The target, an HPr domain-containing protein: MKERKIRLQSVEDAKNFVKVTTECDFDVDLCDNSIIIDAKSIIGVLSMDLRHVLMVRYYGENEALEAFLDNHMNGIVKIA

The starting binder, a 121-residue nanobody (VHH): QVQLVESGGGLVQPGGSLRLSCAASGFTGIDRAMYWVRQPPGKGLEWVSGINTITGTIIYADSVEGRFTIIRDNDKKMVYLQMTSLKTEDTAVYYCAKGVVGPGGRVQFYEGQGTQVTVSS

In silico complex, binder last:
Amino acid sequence: MKERKIRLQSVEDAKNFVKVTTECDFDVDLCDNSIIIDAKSIIGVLSMDLRHVLMVRYYGENEALEAFLDNHMNGIVKIA
Amino acid sequence: QVQLVESGGGLVQPGGSLRLSCAASGFTGIDRAMYWVRQPPGKGLEWVSGINTITGTIIYADSVEGRFTIIRDNDKKMVYLQMTSLKTEDTAVYYCAKGVVGPGGRVQFYEGQGTQVTVSS
């Protein structure tokens, strides 16, 4: 199982994320602490607190997903 | 039994207004979100508007922003969609959806049966 951090800073980020996750032939979860949603669901993704860094969890490999995750982690380290 | 009941749909001319209502009952889990989605004729579901009930954030699809207003009445367990400046492309069955935390922390979404909105001359 892979776990990757992601920051979705806009509704457009969320839409693009769902486009990528729906192309995966395996389940993808989006998590914040104990809350879990189906990352293939646009209304599920938008129900998360997008101010937070979220965790993406999945079993499998998909190049588009990995690239998306890499591009949405850059510069996400925030000073408290 | 959980239930969502949409109402307020109808036939309206372009430029007109309509208010949709969604009554929720029987829900015992923690609310995450309330949404309006719609299905235009011969198309899939598309997201319209929503309220993240954890953050209070209200969001709209680009195609309806400035024309539609989502309103939540927490005490009455009601959600409304006030639609103005309606266009023929707004013709669709409109569904209310509610996300609640279920077993193991997984959010589950429920939808009602929908209400028809037809915008035509």

The site on the target combines strand residues (Asp29, Asp32, Ile35 to Ile37), helical residues (Val11, Ile42 to Gly44, Leu46, Ser47) and loop residues (Ser34, Met48, Asp49, Arg51, His52). It is largely hydrophobic, with some polar and charged groups. The nanobody meets it with its three binding loops, CDR1 to CDR3, and nearby framework residues.

Residues are numbered sequentially along each chain, not by an antibody scheme. Each variant is compared with the working design, the best so far. All structures and binding effects here are predicted by computation, not measured in a laboratory.

## Variant 1: N52D/G104D

What happens when aspartates enter the binder's CDR2 and CDR3?

Result: N52D/G104D is predicted to bind far more weakly. Binder Asn52 hydrogen-bonds to the backbone of target Ser47 and Met48, while Gly104 only grazes the target. Aspartate cannot donate a hydrogen bond as asparagine can, and adds negative charge near target Asp49. Either could hurt, but the variant has no reliable pose to inspect.

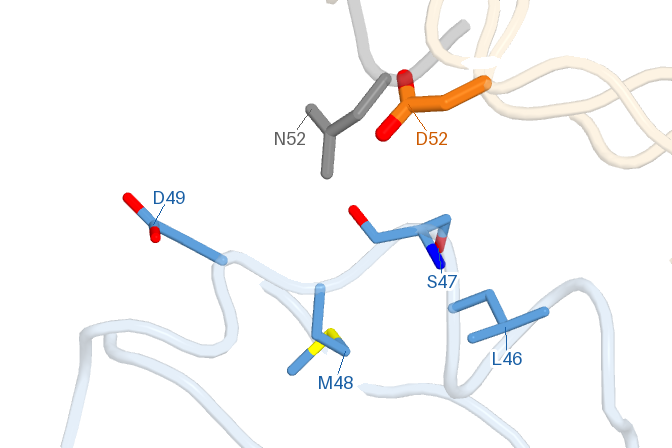
N52D near target Leu46, Ser47, Met48 and Asp49, with the old side chain gray, the new one orange and target residues blue. Throughout, dashed lines are the polar contacts of just the one model drawn; a bond that most other predictions lack is treated as absent in the text.

## Variant 2: R32Y/G104S

How does the binder fare with tyrosine in CDR1 and serine in CDR3?

Result: With R32Y/G104S, the modelled interface deteriorates. Binder Tyr32 rests against target Ile35, Ser47 and Met48 but lacks arginine's hydrogen bond to the Ser47 backbone, and binder Ser104 stays marginal. Binder Phe109 gains target Ile37, yet contacts with target Val11, Ile43 and the Met48 backbone are lost elsewhere. The added packing may not repay those losses.

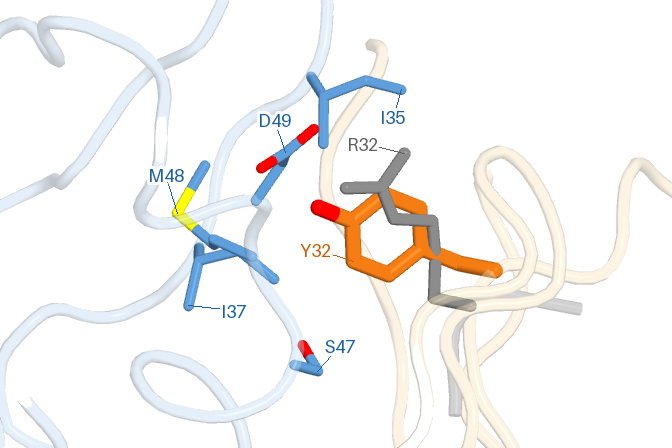
R32Y beside target Ile35, Ile37, Ser47 and Met48.

## Variant 3: V107Y/F109V

What if CDR3 gains an aromatic ring at one position and loses one at another?

Result: V107Y/F109V sharply decreases predicted affinity, and the binder cannot be placed with confidence. In the working design, binder Val107 lies against target Ile37 and pairs its backbone with Ile36, while binder Phe109 covers target Ile43 and Gly44. Tyrosine may crowd the strand, and valine may be too short to cover the helix.

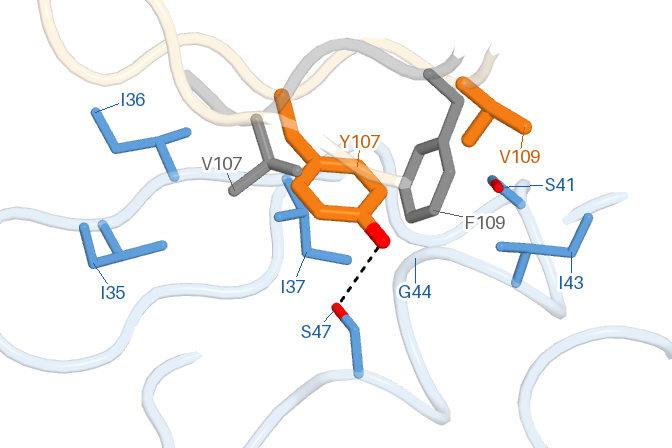
V107Y/F109V with target Ile35 to Ile37, Ile43 and Gly44.

## Variant 4: T55W/F109V

What does the same valine do alongside a tryptophan in CDR2?

Result: T55W/F109V is computed to be strongly unfavorable, with no dependable pose. The changes replace binder Thr55, which touches target Asp49, and the ring over target Ile43 and Gly44. Sharing F109V with the previous variant makes that ring's loss a suspect, though neither change is tested alone.

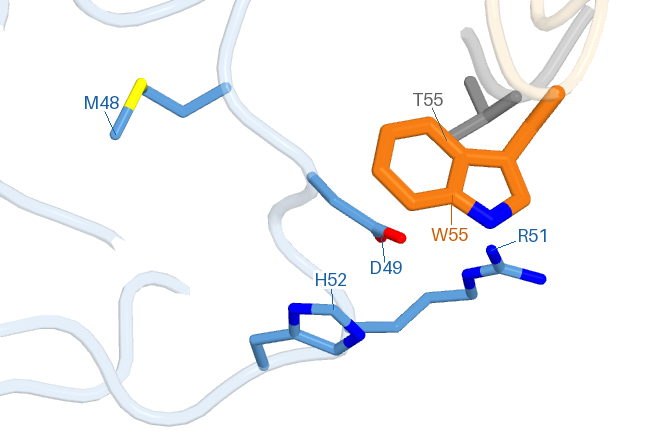
T55W, laid onto the earlier design's pose, near target Met48, Asp49, Arg51 and His52.

## Variant 5: R32N/F109M

How do asparagine in CDR1 and methionine in CDR3 compare with the originals?

Result: Predicted affinity decreases greatly for R32N/F109M, and its placement is uncertain. Asparagine may not reach the target Ser47 backbone as binder Arg32 does. Methionine is hydrophobic, but lacks the flat face that phenylalanine can lay over target Gly44.

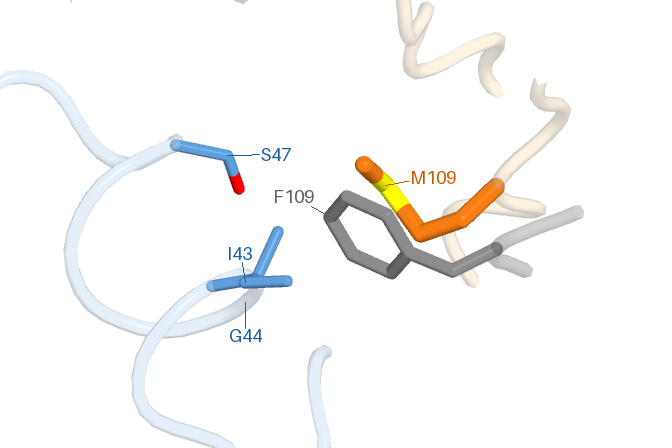
F109M by target Ile43, Gly44 and Ser47.

## Variant 6: G105M/V107N

What follows from placing methionine and asparagine in the middle of CDR3?

Result: G105M/V107N is predicted to bind much more weakly, and no trustworthy pose emerges. Binder Gly105 and Val107 both form backbone hydrogen bonds with target Ile36. Valine favors an extended backbone and suits the greasy target Ile37, so a polar replacement might undermine both pairing and packing.

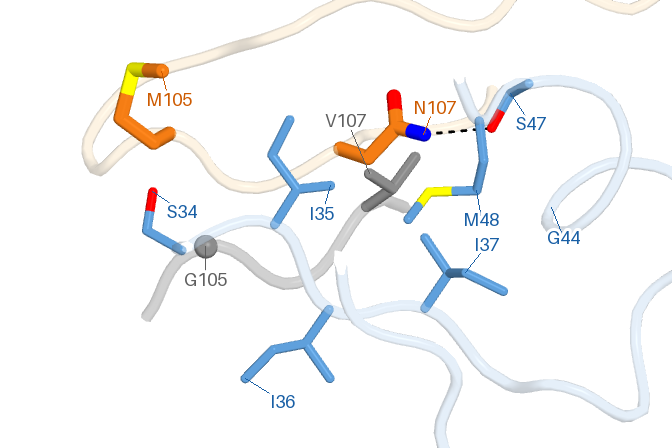
G105M/V107N along target Ser34 to Ile37.

## Variant 7: T55I/G104S

What is the effect of isoleucine in CDR2 with serine in CDR3?

Result: T55I/G104S is computed to be unfavorable. Binder Ile55 keeps the contact with target Asp49 and adds Arg51, while binder Ser104 brushes target Ser34 and Ile36 as glycine does. These contacts do not explain the decline.

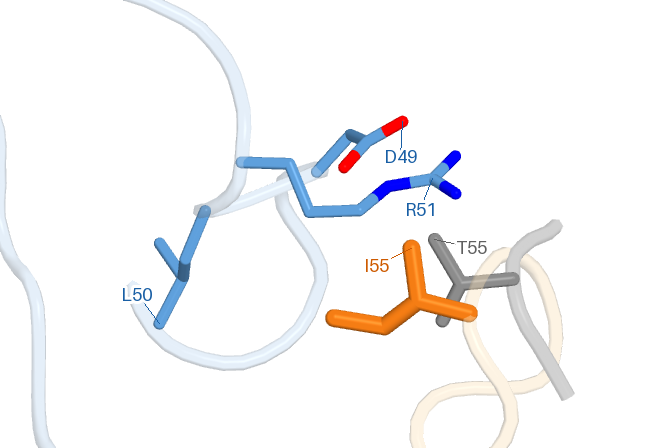
T55I next to target Asp49, Leu50 and Arg51.

## Variant 8: I30S/T57I

What if CDR1 loses an isoleucine and CDR2 gains one?

Result: I30S/T57I leaves predicted affinity about the same. Neither binder position touches the target consistently, before or after, which probably accounts for the indifference. The starting sequence remains the working design.

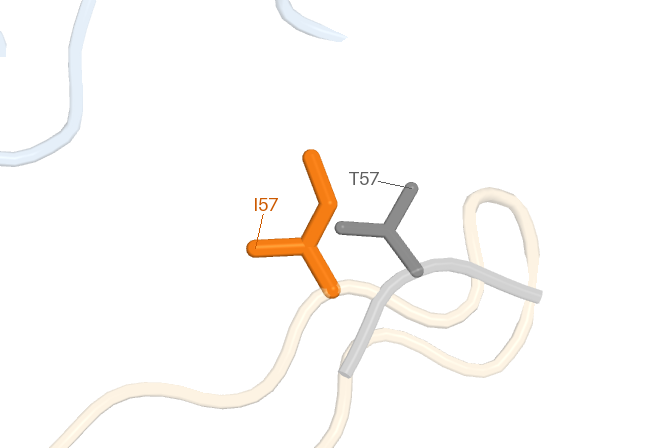
T57I, with no target residue close enough to be drawn.

## Variant 9: I59L/G105L

How does the binder respond to leucines at the edge of CDR2 and within CDR3?

Result: The modelled interface deteriorates with I59L/G105L. Binder Leu105 preserves the backbone bond to target Ile36 and adds packing against Ser34 and Ile35, and binder Arg106 also meets Ile36. However, binder Leu59 loses target Leu46, and binder Trp47 loses target Ile43. Gains along the strand may come at the helix's expense.

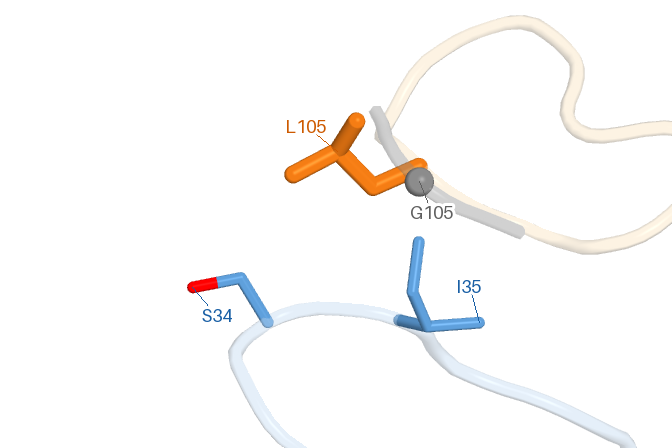
G105L beside target Ser34 and Ile35.

## Variant 10: R32H/R106V

What happens when arginines in CDR1 and CDR3 become histidine and valine?

Result: R32H/R106V is predicted to bind more weakly, without a reliable pose. Valine cannot reproduce the salt bridge from binder Arg106 to target Asp29, and histidine may alter the bond to target Ser47. Shedding positive charge could be costly at a site with several aspartates.

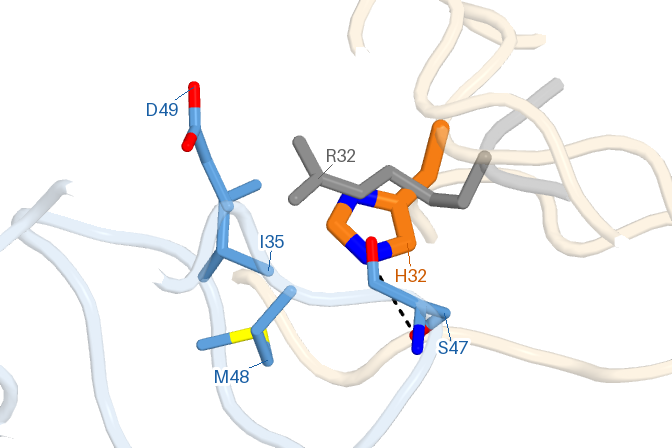
R32H near target Ile35, Ser47, Met48 and Asp49.

## Variant 11: G104Q/F109W

What comes of putting glutamine and tryptophan into CDR3?

Result: With G104Q/F109W, the modelled interface improves, and this becomes the working design. Binder Trp109 still covers target Ile43 and Gly44 and extends to Ser47, although binder Ile59 loses target Val11. Binder Gln104 only skims target Ser34 and Ile36. The broader ring is a plausible explanation, but the two changes are not separated.

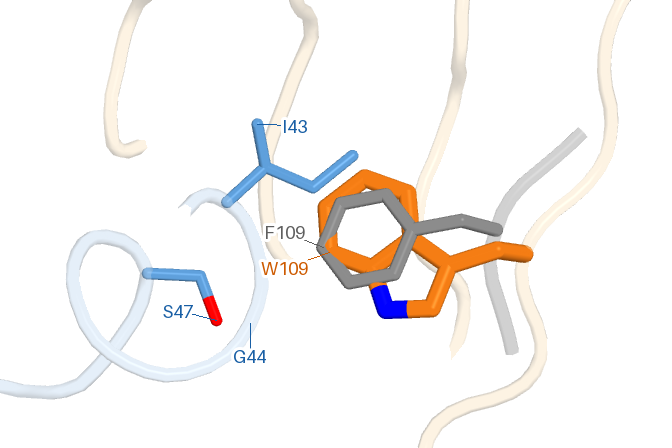
F109W by target Ile43, Gly44 and Ser47.

## Variant 12: R32M/G105M

How do methionines in CDR1 and CDR3 affect this working design?

Result: R32M/G105M is computed to be highly unfavorable, leaving the pose unresolved. In the working design, binder Arg32 leans on target Ile35 and hydrogen-bonds to the Ser47 backbone. Methionine's side chain cannot donate that bond, and a second methionine replacing binder Gly105 might shift the loop along target Ile36.

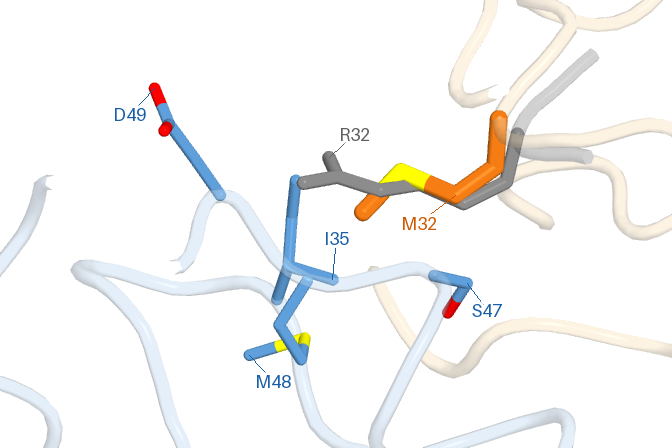
R32M near target Ile35, Ser47, Met48 and Asp49.

## Variant 13: R32Y/W109F

What if CDR1 takes tyrosine while binder position 109 returns to phenylalanine?

Result: Predicted affinity decreases for R32Y/W109F. Binder Tyr32 contacts target Ile35, Ile37 and Ser47 without arginine's hydrogen bond, and binder Phe109 trades target Ser47 for Ile37. Binder Ala33 also loses target Ser47, and binder Asn52 its bond to target Met48. A looser hold around Ser47 may be responsible.

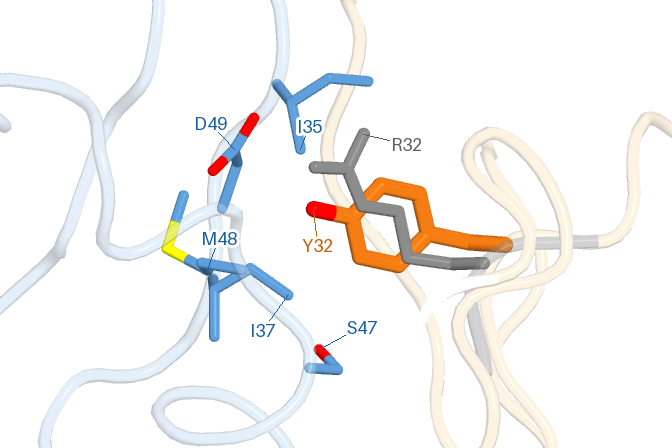
R32Y among target Ile35, Ile37, Ser47 and Met48.

## Variant 14: R32Y/T55W

What if the same tyrosine is paired with tryptophan in CDR2?

Result: R32Y/T55W is predicted to bind more tightly, and both changes join the working design. Binder Tyr32 again contacts target Ile35, Ile37 and Ser47, but now hydrogen-bonds to the backbone and side chain of Ser47. Where threonine meets only target Asp49, binder Trp55 also spans target Asp32, Ile35 and Met48.

The neighbors adjust too. Binder Tyr35 gains packing on target Ser47 and bonds to the backbone of Leu46 and Ser47, while binder Ala33 loses Ser47 and binder Trp47 loses target Ile42 and Ile43. Both changes appear earlier in poorer variants lacking Trp109, so their value seems to depend on each other, on that ring, or on both.

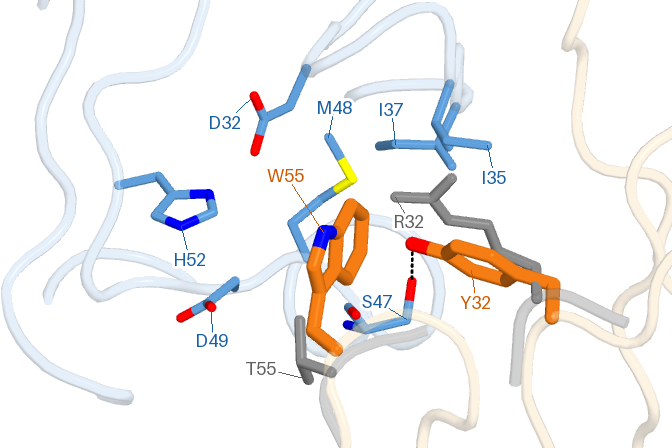
R32Y/T55W, with the old binder laid onto the new pose, near target Asp32, Ile35, Ile37 and Ser47 to Asp49.

## Variant 15: N52M/W109Y

How does methionine in CDR2 combine with tyrosine in CDR3?

Result: N52M/W109Y decreases predicted affinity steeply and yields no credible pose. Methionine lacks the amide with which binder Asn52 bonds to the target Ser47 backbone. Tyrosine may also cover target Ile43, Gly44 and Ser47 less well than tryptophan, but the blame cannot be divided.

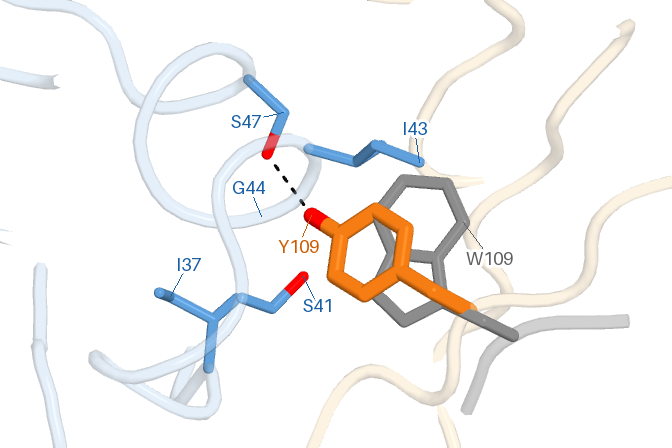
W109Y with target Ile37, Ile43, Gly44 and Ser47.

## Variant 16: Y32H/W109N

What do histidine in CDR1 and asparagine in CDR3 bring?

Result: The modelled interface deteriorates severely with Y32H/W109N. Binder His32 keeps the hydrogen bonds to target Ser47 but loses Ile35 and Ile37, and binder Asn109 scarcely reaches target Ile43 and Gly44. Binder Trp55 also loses target Asp32, Ile35 and Met48. The hydrogen bonds appear insufficient without the surrounding packing.

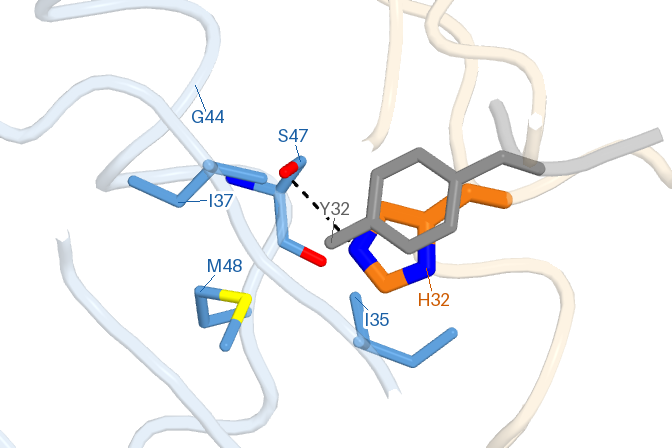
Y32H beside target Ile35, Ile37, Ser47 and Met48.

## The final design

The best design overall is variant 14, which carries R32Y/T55W/G104Q/F109W. It is predicted to bind far more tightly than the starting nanobody, with moderate confidence in the modelled interface.

Its sequence: QVQLVESGGGLVQPGGSLRLSCAASGFTGIDYAMYWVRQPPGKGLEWVSGINTIWGTIIYADSVEGRFTIIRDNDKKMVYLQMTSLKTEDTAVYYCAKGVVGPQGRVQWYEGQGTQVTVSS

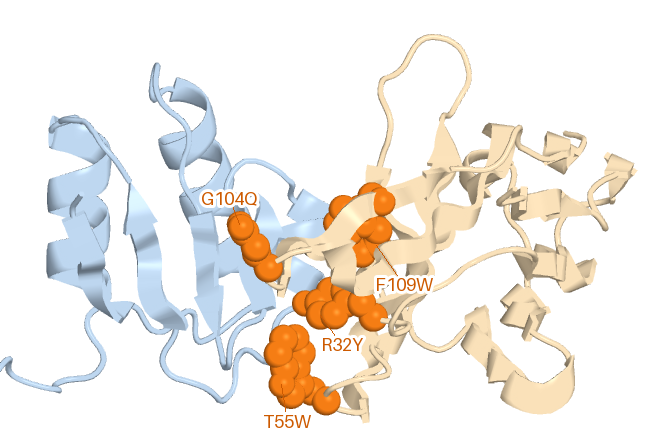
The whole final complex, with the target pale blue, the binder pale orange and side chains that differ from the start as orange spheres.

## What this target wants

The predictions favor broad aromatic packing combined with hydrogen bonds around target Ser47. On the binder, that means tryptophan at 109 over target Ile43 and Gly44, and tyrosine at 32 linking target Ile35 and Ile37 to Ser47, together with tryptophan at 55 across target Ile35, Met48 and Asp49. Binder Tyr35 and Asn52 supply hydrogen bonds to the target backbone, while binder Trp47 and Ile59 offer hydrophobic surface to target Leu46.

Along the target strand, the favored design keeps binder Gly105 and Val107 paired with target Ile36, binder Val101 against target Ile35, and a positive binder Arg106 opposite target Asp29.

The predictions disfavor variants that put a nonaromatic residue at binder position 109, enlarge Gly105, or replace Asn52, Arg106 or Val107. Because the changes come in pairs, these preferences are inferences about combinations, and a new contact is best weighed against what the rest of the interface gives up.